# Designing a minibinder against a Lactobacillus DUF806 family protein

The binder covers a patch of this Lactobacillus DUF806 family protein made up of one face of a helix, the exposed edge of a strand and the loops on either side of that strand. The patch mixes hydrophobic side chains, charged groups and open backbone.

Target sequence: MISPPITEVYKLIAKQDYDWLDLLASGNKAPDATGKYTSILIQNADETPDGIRNNRSTLIRFRIEIQIFFKKGFSQNIYEKRQVIEDLLQDDGWILSDERPPVPDPKTQQTFMTIYFIKNYRRK

Starting binder, 78 residues: NERTRESIYVRDDDDPDFVIVVLEKEITLPNGGIVIQRVRVRVPREDLESGRISLEEIRRELAARLPVLDAVRRAAQQ

Structure prediction before any mutation:
């Protein structure tokens, strides 16, 4: 049985206990509307069947989205923090598939960065 | 119903004269989402070890600073 790996990624990031990270969430909702906290959101972005054998899928490719919202007044290098997260996931076998430039969140005016990773899992 | 876990722990700071005290709260939402909040304070090691300040005093101070999860709670009630 396969379940979406966002809980696995959540645990991996939570284990690091980064001093700069205030909130970590898996799911579809932003945990902070104030912009006072640095947050990471982990979401399942796509699931694609793969590895067809004998008319049955043997693999599933998960694409996950990680958004890093930096608190207003964040004083550290945001590209360095993105690299820390990218290195962490790549060391765990995730393949970086897309990274987007920092943009302001229209709701809070926080700067946020979005990165995408893919990983194949066997169905059995 | 939400499930909540709270813990407090101490870890080393880069400066050996200090420690970092972390108050952590983990919430598992009814929809299966999980959120961790962490608030931290840097405390002189000697103050904690000597008892000049207690973990209970630190816990109370940190608890007042926990991030507001109102947006998360509203989403779970949807």
């Amino acid at each position: 049985m396969i379940s979406p790996p966002i809980t696995e990624v959540y645990k991996l990031i939570a284990k690091q206990d980064y001093d700069w990270l205030d909130l970590l969430a898996s799911g579809n909702k932003a945990p902070d509307a104030t912009g006072k906290y640095t947050s990471i959101l982990i979401q399942n972005a796509d699931e694609t069947p793969d590895g067809i054998r004998n008319n049955r899928s043997t693999l599933i490719r998960f694409r996950i989205e990680i958004q890093i919202f930096f608190k207003k007044g964040f004083s550290q290098n945001i590209y360095e923090k993105r690299q820390v997260i990218e290195d962490l996931l790549q060391d765990d076998g995730w393949i970086l598939s897309d990274e987007r430039p920092p943009v302001p969140d229209p709701k809070t005016q926080q700067t946020f960065m979005t990165i995408y990773f893919i990983k194949n899992y066997r169905r059995k | 119903n939400e499930r909540t876990r709270e813990s407090i722990y101490v870890r080393d700071d880069d400066d050996p004269d200090f420690v970092i005290v972390v108050l952590e709260k983990e919430i598992t939402l009814p929809n299966g989402g999980i959120v961790i909040q962490r608030v931290r304070v840097r405390v002189p090691r000697e103050d904690l070890e000597s008892g000049r300040i207690s973990l209970e005093e630190i816990r109370r101070e940190l608890a007042a600073r926990l991030p507001v999860l109102d947006a998360v709670r509203r989403a779970a009630q949807q």

All structures and outcomes here are computed, and none has been measured. In the starting model, the binder's third strand pairs with the target's strand from Asp22 to Ser26, beside the target's helix residues Tyr10 and Ala14. The binder's Arg11, Arg38 and Arg40 gather around the target's acidic loop at Asp17 and Asp19.

Each trial swaps one or more binder residues and is compared with the baseline, the best design so far.

## The paired strand and the acidic loop

Q: Trial 1 changes Ile36 to Leu in the binder's third strand. What happens?

A: The modelled interface improves greatly, and this design becomes the baseline. Ile36 packs on the target's Tyr10 and forms a backbone hydrogen bond with its Leu24. Leucine keeps both and also packs against Leu24. It branches one carbon farther from the backbone, which probably suits the shape of this hydrophobic spot.

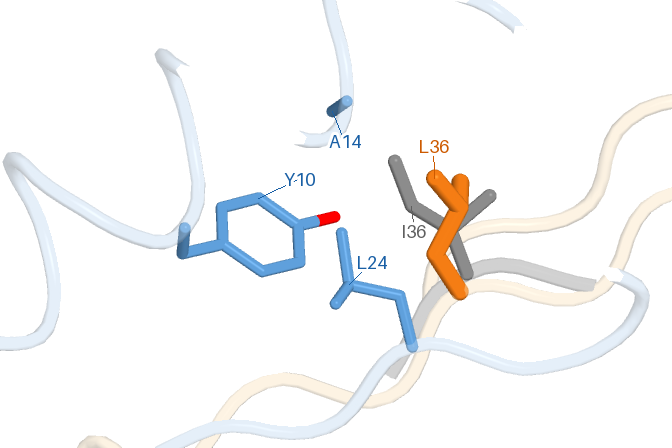
Ile36 to Leu beside the target's Tyr10, Ala14 and Leu24, with the old side chain gray, the new one orange and target residues blue. Only one of the repeated predictions is pictured each time, with dashes for its possible hydrogen bonds; only those that persist from model to model count as bonds in the text.

Q: How does trial 2 fare, with Arg11 to His, Leu29 to Phe and Arg40 to Met, one in each strand?

A: The set is predicted to be very harmful, and no reliable pose emerges. In the baseline, Arg11 forms salt bridges with the target's Asp17 and Asp19, and Arg40 with its Asp17 and Asp22, while Leu29 has no consistent contact. Lost positive charge is a likely cause, though no swap is tested alone.

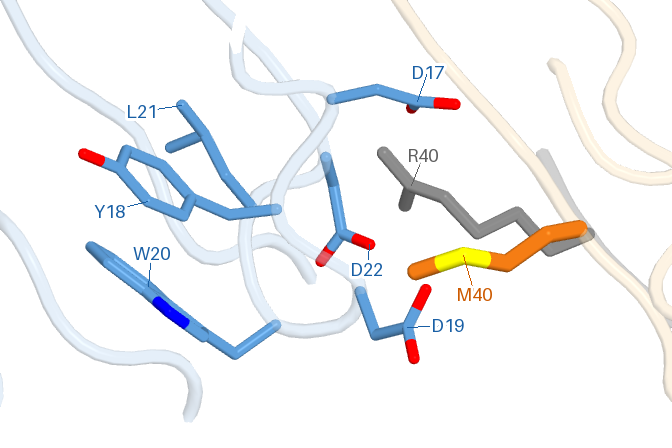
Arg40 to Met, shown with the target's loop from Asp17 to Asp22.

Q: What does Arg38 to Tyr, in the third strand, do in trial 3?

A: The modelled interface deteriorates sharply. Arg38 forms a salt bridge with the target's Asp17 and hydrogen bonds to the backbone of its Ala14 and Asp22. Tyrosine instead packs on the target's Ala14 and Leu24 and pairs with the Leu24 backbone. The binder shifts, Leu36 loses its packing on Leu24, and Arg11 and Arg40 each give up a salt bridge. A neutral ring seems a poor substitute for this charge.

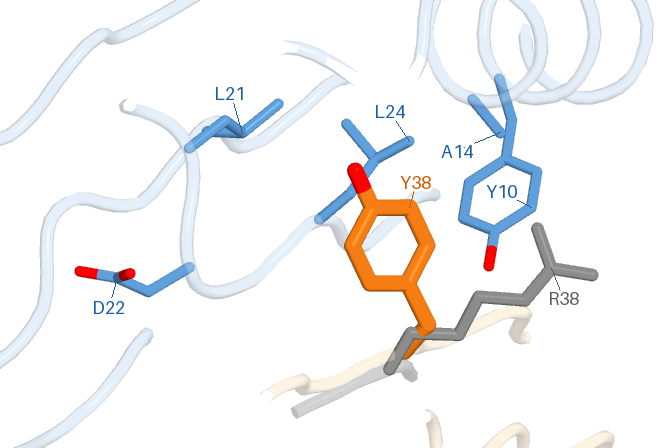
Arg38 to Tyr among the target's Tyr10, Ala14, Leu21, Asp22 and Leu24.

Q: Trial 4 combines Arg11 to Gln, Leu36 to Tyr and, in the C-terminal tail, Ala75 to Leu. What follows?

A: Together they are predicted to be very harmful, leaving the binder without a dependable placement. Glutamine cannot make Arg11's salt bridges, and tyrosine may be too bulky beside the target's Tyr10 and Leu24. Ala75 only grazes the target's Asn28 to Ala30. The share of each swap is unknown.

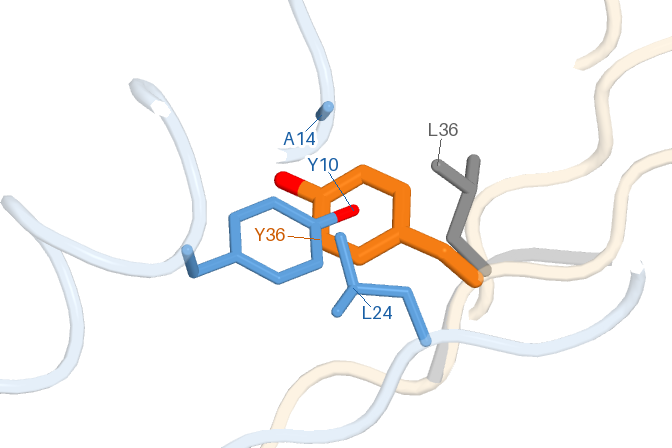
Leu36 to Tyr next to the target's Tyr10, Ala14 and Leu24.

## Around the target's Asn28 to Pro31 loop

Q: Trial 5 takes Ala71 to Met in the tail. Does it matter?

A: The swap is predicted to be harmless but no help, so the baseline stays. Alanine just brushes the target's Pro31, whereas methionine packs on it and on Lys29. The pose moves, bringing the binder's Leu36 onto Ala14 and its Arg74 onto Ala30, while Arg40 loses its salt bridge to the target's Asp22. Gains and losses may cancel.

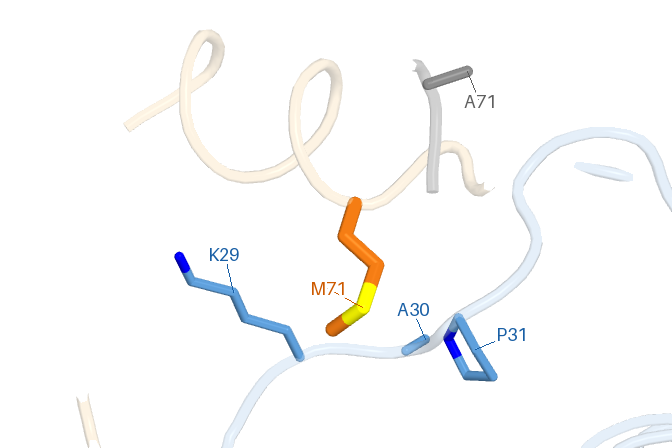
Ala71 to Met by the target's Lys29, Ala30 and Pro31.

Q: What comes of trial 6, Asn31 to Asp in the turn before the third strand?

A: The modelled interface holds about level, and the swap is not kept. Asn31 hardly reaches the target's Asn28, and aspartate finds no lasting partner. Arg40 again loses its bridge to the target's Asp22, which suggests that this bridge is dispensable.

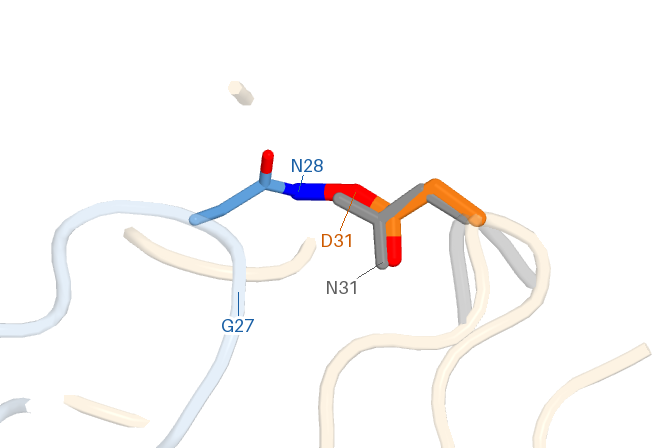
Asn31 to Asp near the target's Gly27 and Asn28.

## The strands facing the helix and Asp17

Q: Trial 7 makes Arg11 to Asn, Ile34 to Val and Arg38 to Tyr. What is the result?

A: The modelled interface deteriorates severely, with no trustworthy pose. Both arginines lose the charge they offer the target's Asp17, and valine has less reach than the isoleucine that packs on its Tyr10. Tyr38 is damaging alone in trial 3, so it may be explanation enough.

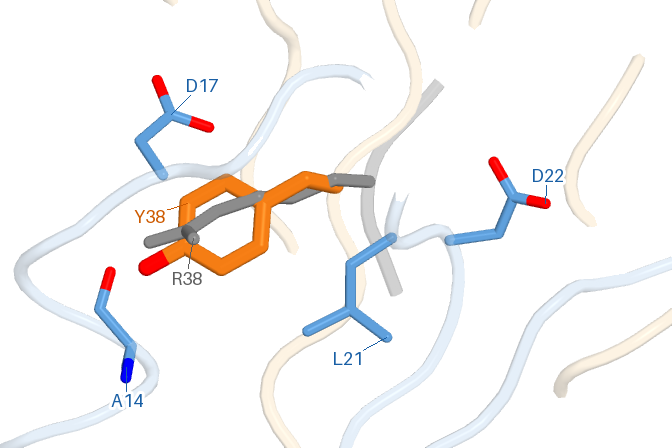
Arg38 to Tyr with the target's Ala14, Asp17, Leu21 and Asp22.

Q: And trial 8, with Tyr9 to Glu in the first strand, Leu36 to Tyr and Arg38 to Lys?

A: This combination is predicted to be very harmful, and the model cannot place the binder with confidence. Tyr9 hydrogen bonds to and packs on the target's Asp17, which glutamate could repel. Tyr36 may crowd the helix, and lysine keeps Arg38's charge without its broad hydrogen-bonding tip. The effects cannot be separated.

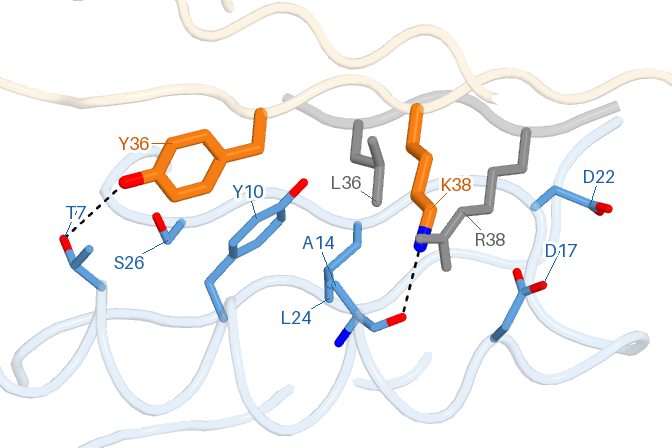
Leu36 to Tyr and Arg38 to Lys, with target residues including Tyr10, Ala14, Asp17 and Leu24.

## The binder's turn and tail

Q: Trial 9 joins Asn31 to Asp with Val72 to Leu and Gln77 to Asp in the tail. How does it compare?

A: The modelled interface is essentially unchanged, and the baseline stands. Leu72 packs on the target's Ala30, where valine only skims its Pro31. Neither aspartate settles against the target, so their charges probably have little to act on.

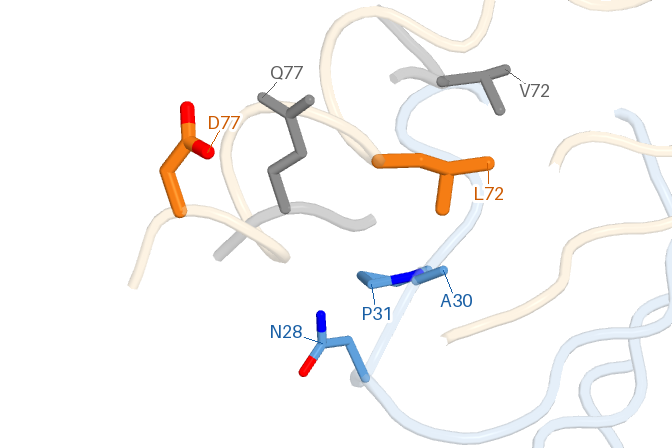
Val72 to Leu and Gln77 to Asp, with the target's Asn28, Ala30 and Pro31.

Q: What does trial 10 show for Ala76 to Leu, near the tail's tip?

A: It is predicted to be harmless, with no gain to carry forward. Leucine turns a glancing touch on the target's Lys29 into packing, and the Arg40 bridge to the target's Asp22 lapses. Leaning on a flexible lysine probably adds little.

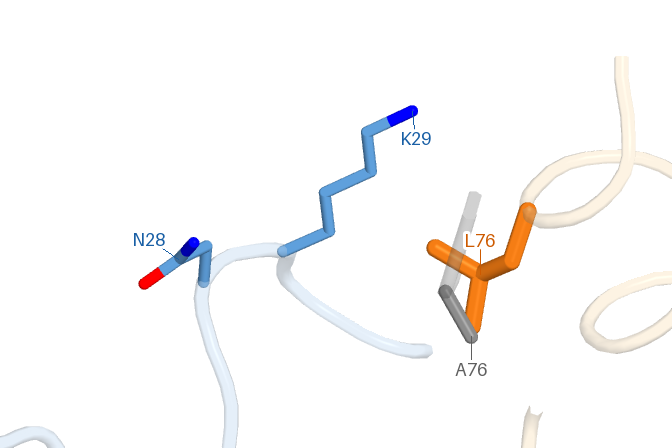
Ala76 to Leu beside the target's Asn28 and Lys29.

Q: Trial 11 shortens the tail's Gln77 to Ala. With what effect?

A: The modelled interface stays much the same, as does the baseline. Neither side chain makes a stable contact with the target, so there appears to be nothing to lose.

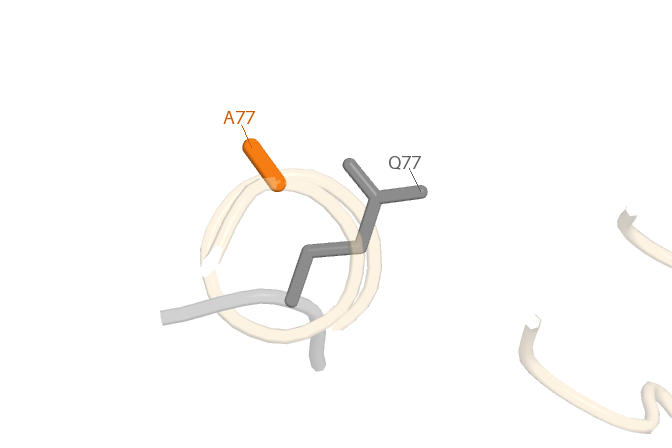
Gln77 to Ala, with no target residue close enough to be drawn.

## The third strand and the tail

Q: In trial 12, how does Arg38 to Asn fare?

A: The swap is predicted to be very harmful, and no credible pose remains. Asparagine can hydrogen bond, but it is neutral and probably too short to link the target's Asp17 and Ala14 backbone. Together with trial 3, this points to a need for arginine's charge and reach.

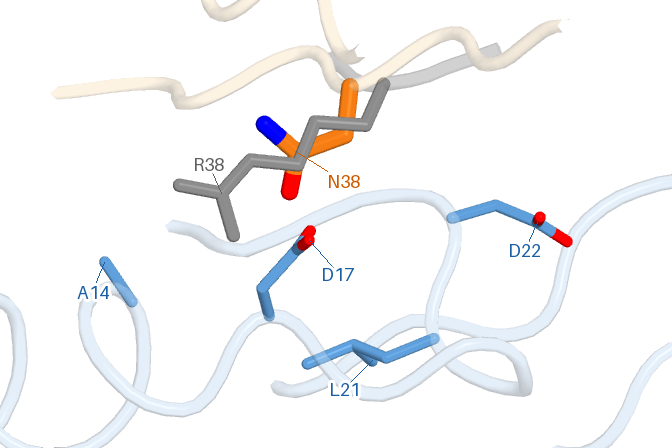
Arg38 to Asn facing the target's Ala14, Asp17, Leu21 and Asp22.

Q: What about the tail's Ala71 to Ser in trial 13?

A: The modelled interface neither improves nor deteriorates appreciably, so the baseline is retained. Serine rests on the target's Ala30 and Pro31, closer than alanine's faint contact. As with methionine, extra contact here seems insufficient by itself.

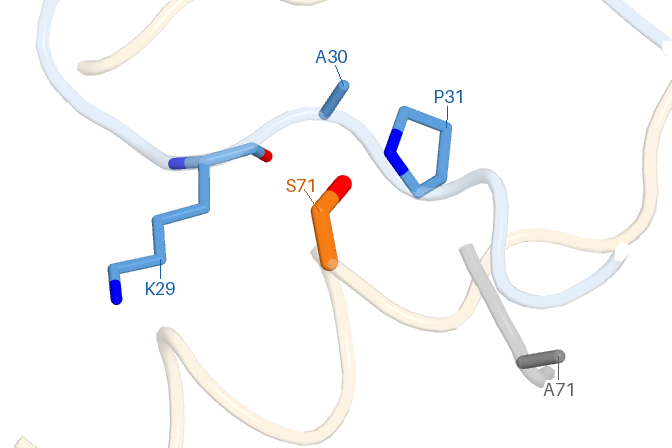
Ala71 to Ser near the target's Lys29, Ala30 and Pro31.

Q: Trial 14 makes Gly33 to Asn and Ile34 to Phe in the third strand, plus Ala71 to Phe. What is the outcome?

A: The set is predicted to be helpful, and all of it joins Leu36 in the new baseline. Where glycine scarcely meets the target's Ser26 and Gly27, Asn33 packs on both and hydrogen bonds to Ser26. Phe34 keeps isoleucine's contacts with the target's Tyr10 and Ser26, reaches its Thr7 and adds a hydrogen bond to Ser26. Phe71 packs on the target's Lys29 and Pro31.

The pose shifts: Leu36 gains the target's Ala14, the binder's Asp70 pairs with the backbone of Pro31 and Asp32, and Arg40 lets go of Asp22. Fuller coverage of the helix and loop plausibly explains the gain, but no single swap can be credited.

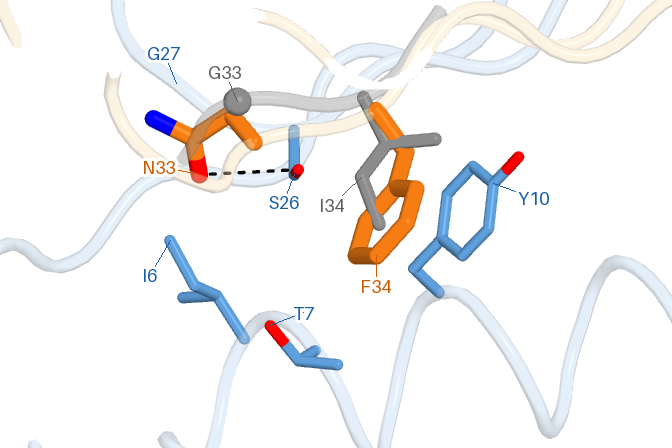
Ile34 to Phe and Gly33 to Asn, with the target's Ile6, Thr7, Tyr10, Ser26 and Gly27.

Q: Trial 15 brings Arg11 to Met, Val22 to Phe in the second strand, and Val72 to Phe. What happens?

A: The modelled interface deteriorates. Met11 only brushes the target's Asp17, losing arginine's salt bridge and hydrogen bond. Phe22 moves from valine's slight touch on Asp17 to packing on the target's Asp19. Phe72 extends valine's contacts with the target's Ala33 and Lys107 to Asp32, Phe69 and Thr108, and the tail gains hydrogen bonds. The lost charge may outweigh all this, though it is not isolated.

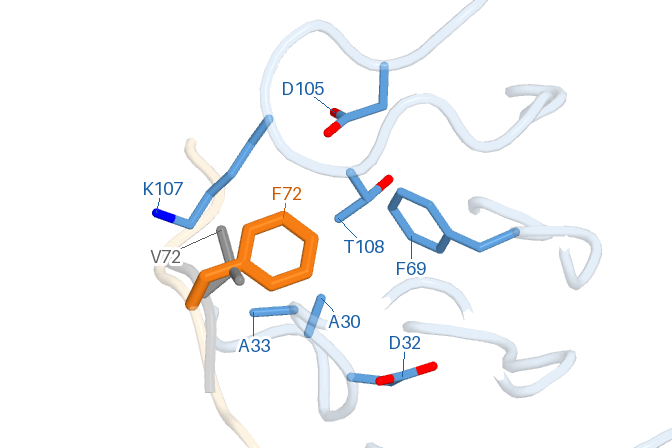
Val72 to Phe among target residues including Ala30, Ala33, Phe69, Lys107 and Thr108.

Q: How does the third strand respond to Leu36 to Phe in trial 16?

A: The swap is predicted to be very harmful. The ring still packs on the target's Tyr10 and Ala14 and keeps the backbone bond, but no longer packs on its Leu24. Arg11 also loses a hydrogen bond to the target's Asp17, and Asn33 its packing on Gly27. Isoleucine misses Leu24 too, suggesting that shape matters more here than size.

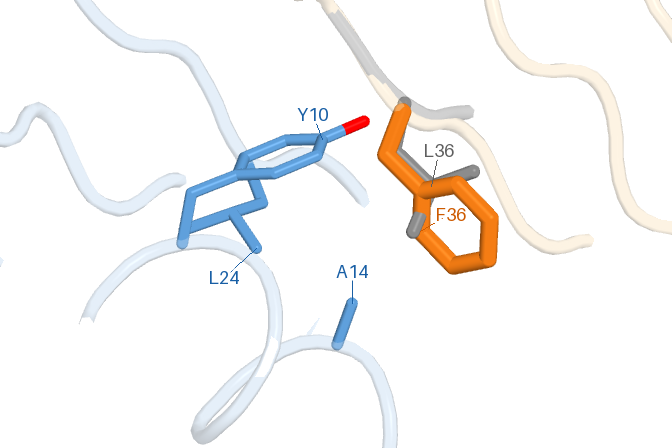
Leu36 to Phe against the target's Tyr10, Ala14 and Leu24.

Q: Trial 17 alters the tail with Asp70 to Glu, Phe71 to Leu and Val72 to Ala. What follows?

A: The modelled interface deteriorates. Asp70's backbone bonds to the target's Pro31, Asp32 and Ala33 give way to a faint touch on Thr34. Leu71 keeps the target's Pro31 but trades Lys29 for Leu23. Ala72 loses valine's packing and its backbone bond to the target's Ala30, and Arg74 leaves the target's Asn28 and Leu41. The tail appears to loosen as a unit.

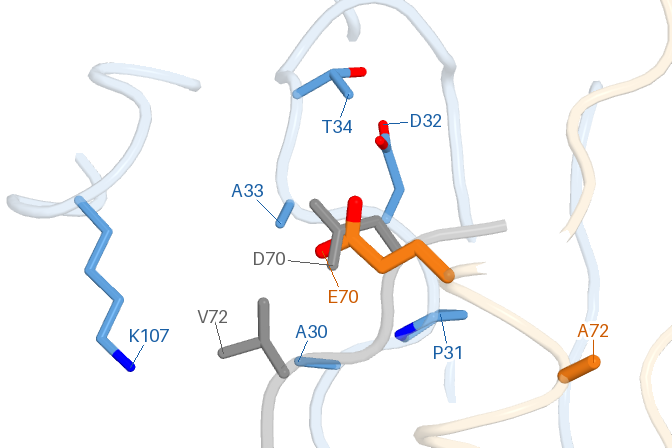
Asp70 to Glu and Val72 to Ala, with the target's Ala30 to Thr34 and Lys107.

Q: Trial 18 combines Phe34 to Arg with the tail swaps Arg73 to Ala and Ala75 to Met. How does it do?

A: The combination is predicted to be harmful. Arg34 keeps the target's Tyr10 and Ser26 but loses Thr7 and brings a positive charge near its Lys11. Ala73 removes a similar pairing of like charges with the target's Lys29, and Met75 loses alanine's light touch on its Gln43 and Glu65. The pose shifts, costing Asn33 and Asp70 hydrogen bonds. Repulsion at position 34 is a plausible but unproven cause.

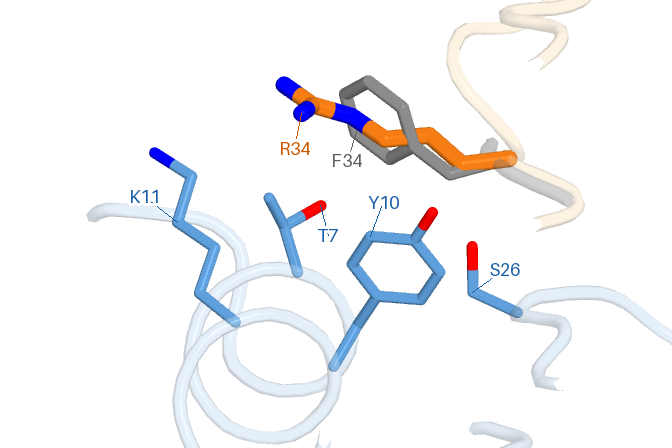
Phe34 to Arg beside the target's Thr7, Tyr10, Lys11 and Ser26.

## What this target wants from a binder

The best design comes from trial 14 and carries Gly33 to Asn, Ile34 to Phe, Ile36 to Leu and Ala71 to Phe. Its modelled interface is confident and greatly improved over the start.

Final sequence: NERTRESIYVRDDDDPDFVIVVLEKEITLPNGNFVLQRVRVRVPREDLESGRISLEEIRRELAARLPVLDFVRRAAQQ

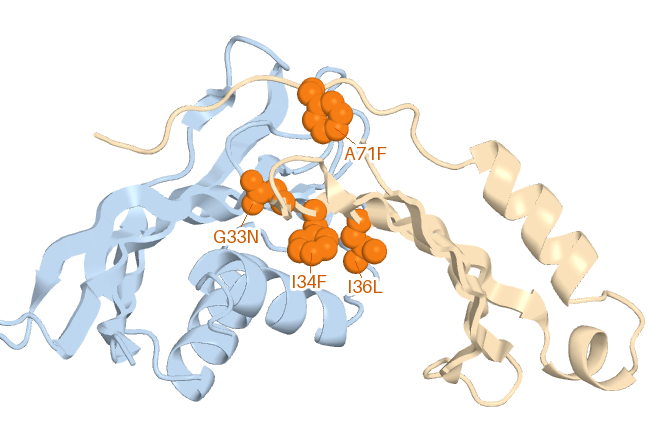
The whole final complex, with the target pale blue, the binder pale orange and the side chains that differ from the start as orange spheres.

The predictions favor a binder strand paired with the target's Asp22 to Ser26. The clearest preferences are leucine at binder position 36, fitted among the target's Tyr10, Ala14 and Leu24, and arginine at 38, reaching its Asp17. They also favor keeping Arg11, Arg40 and Tyr9 at the acidic loop, although these are changed only in groups.

Group evidence likewise supports polar Asn33 by the target's Ser26, aromatic Phe34 on its Thr7 and Tyr10, and a tail of Asp70, Phe71 and Val72 along its Ala30 to Ala33. Positions 31, 76 and 77 tolerate the swaps tried, all made before the tail takes its final pose.

The predictions argue against an aromatic ring at 36 and a neutral residue at 38. More tentatively, they disfavor positive charge near the target's Lys11 and trading charge at the acidic loop for extra packing elsewhere.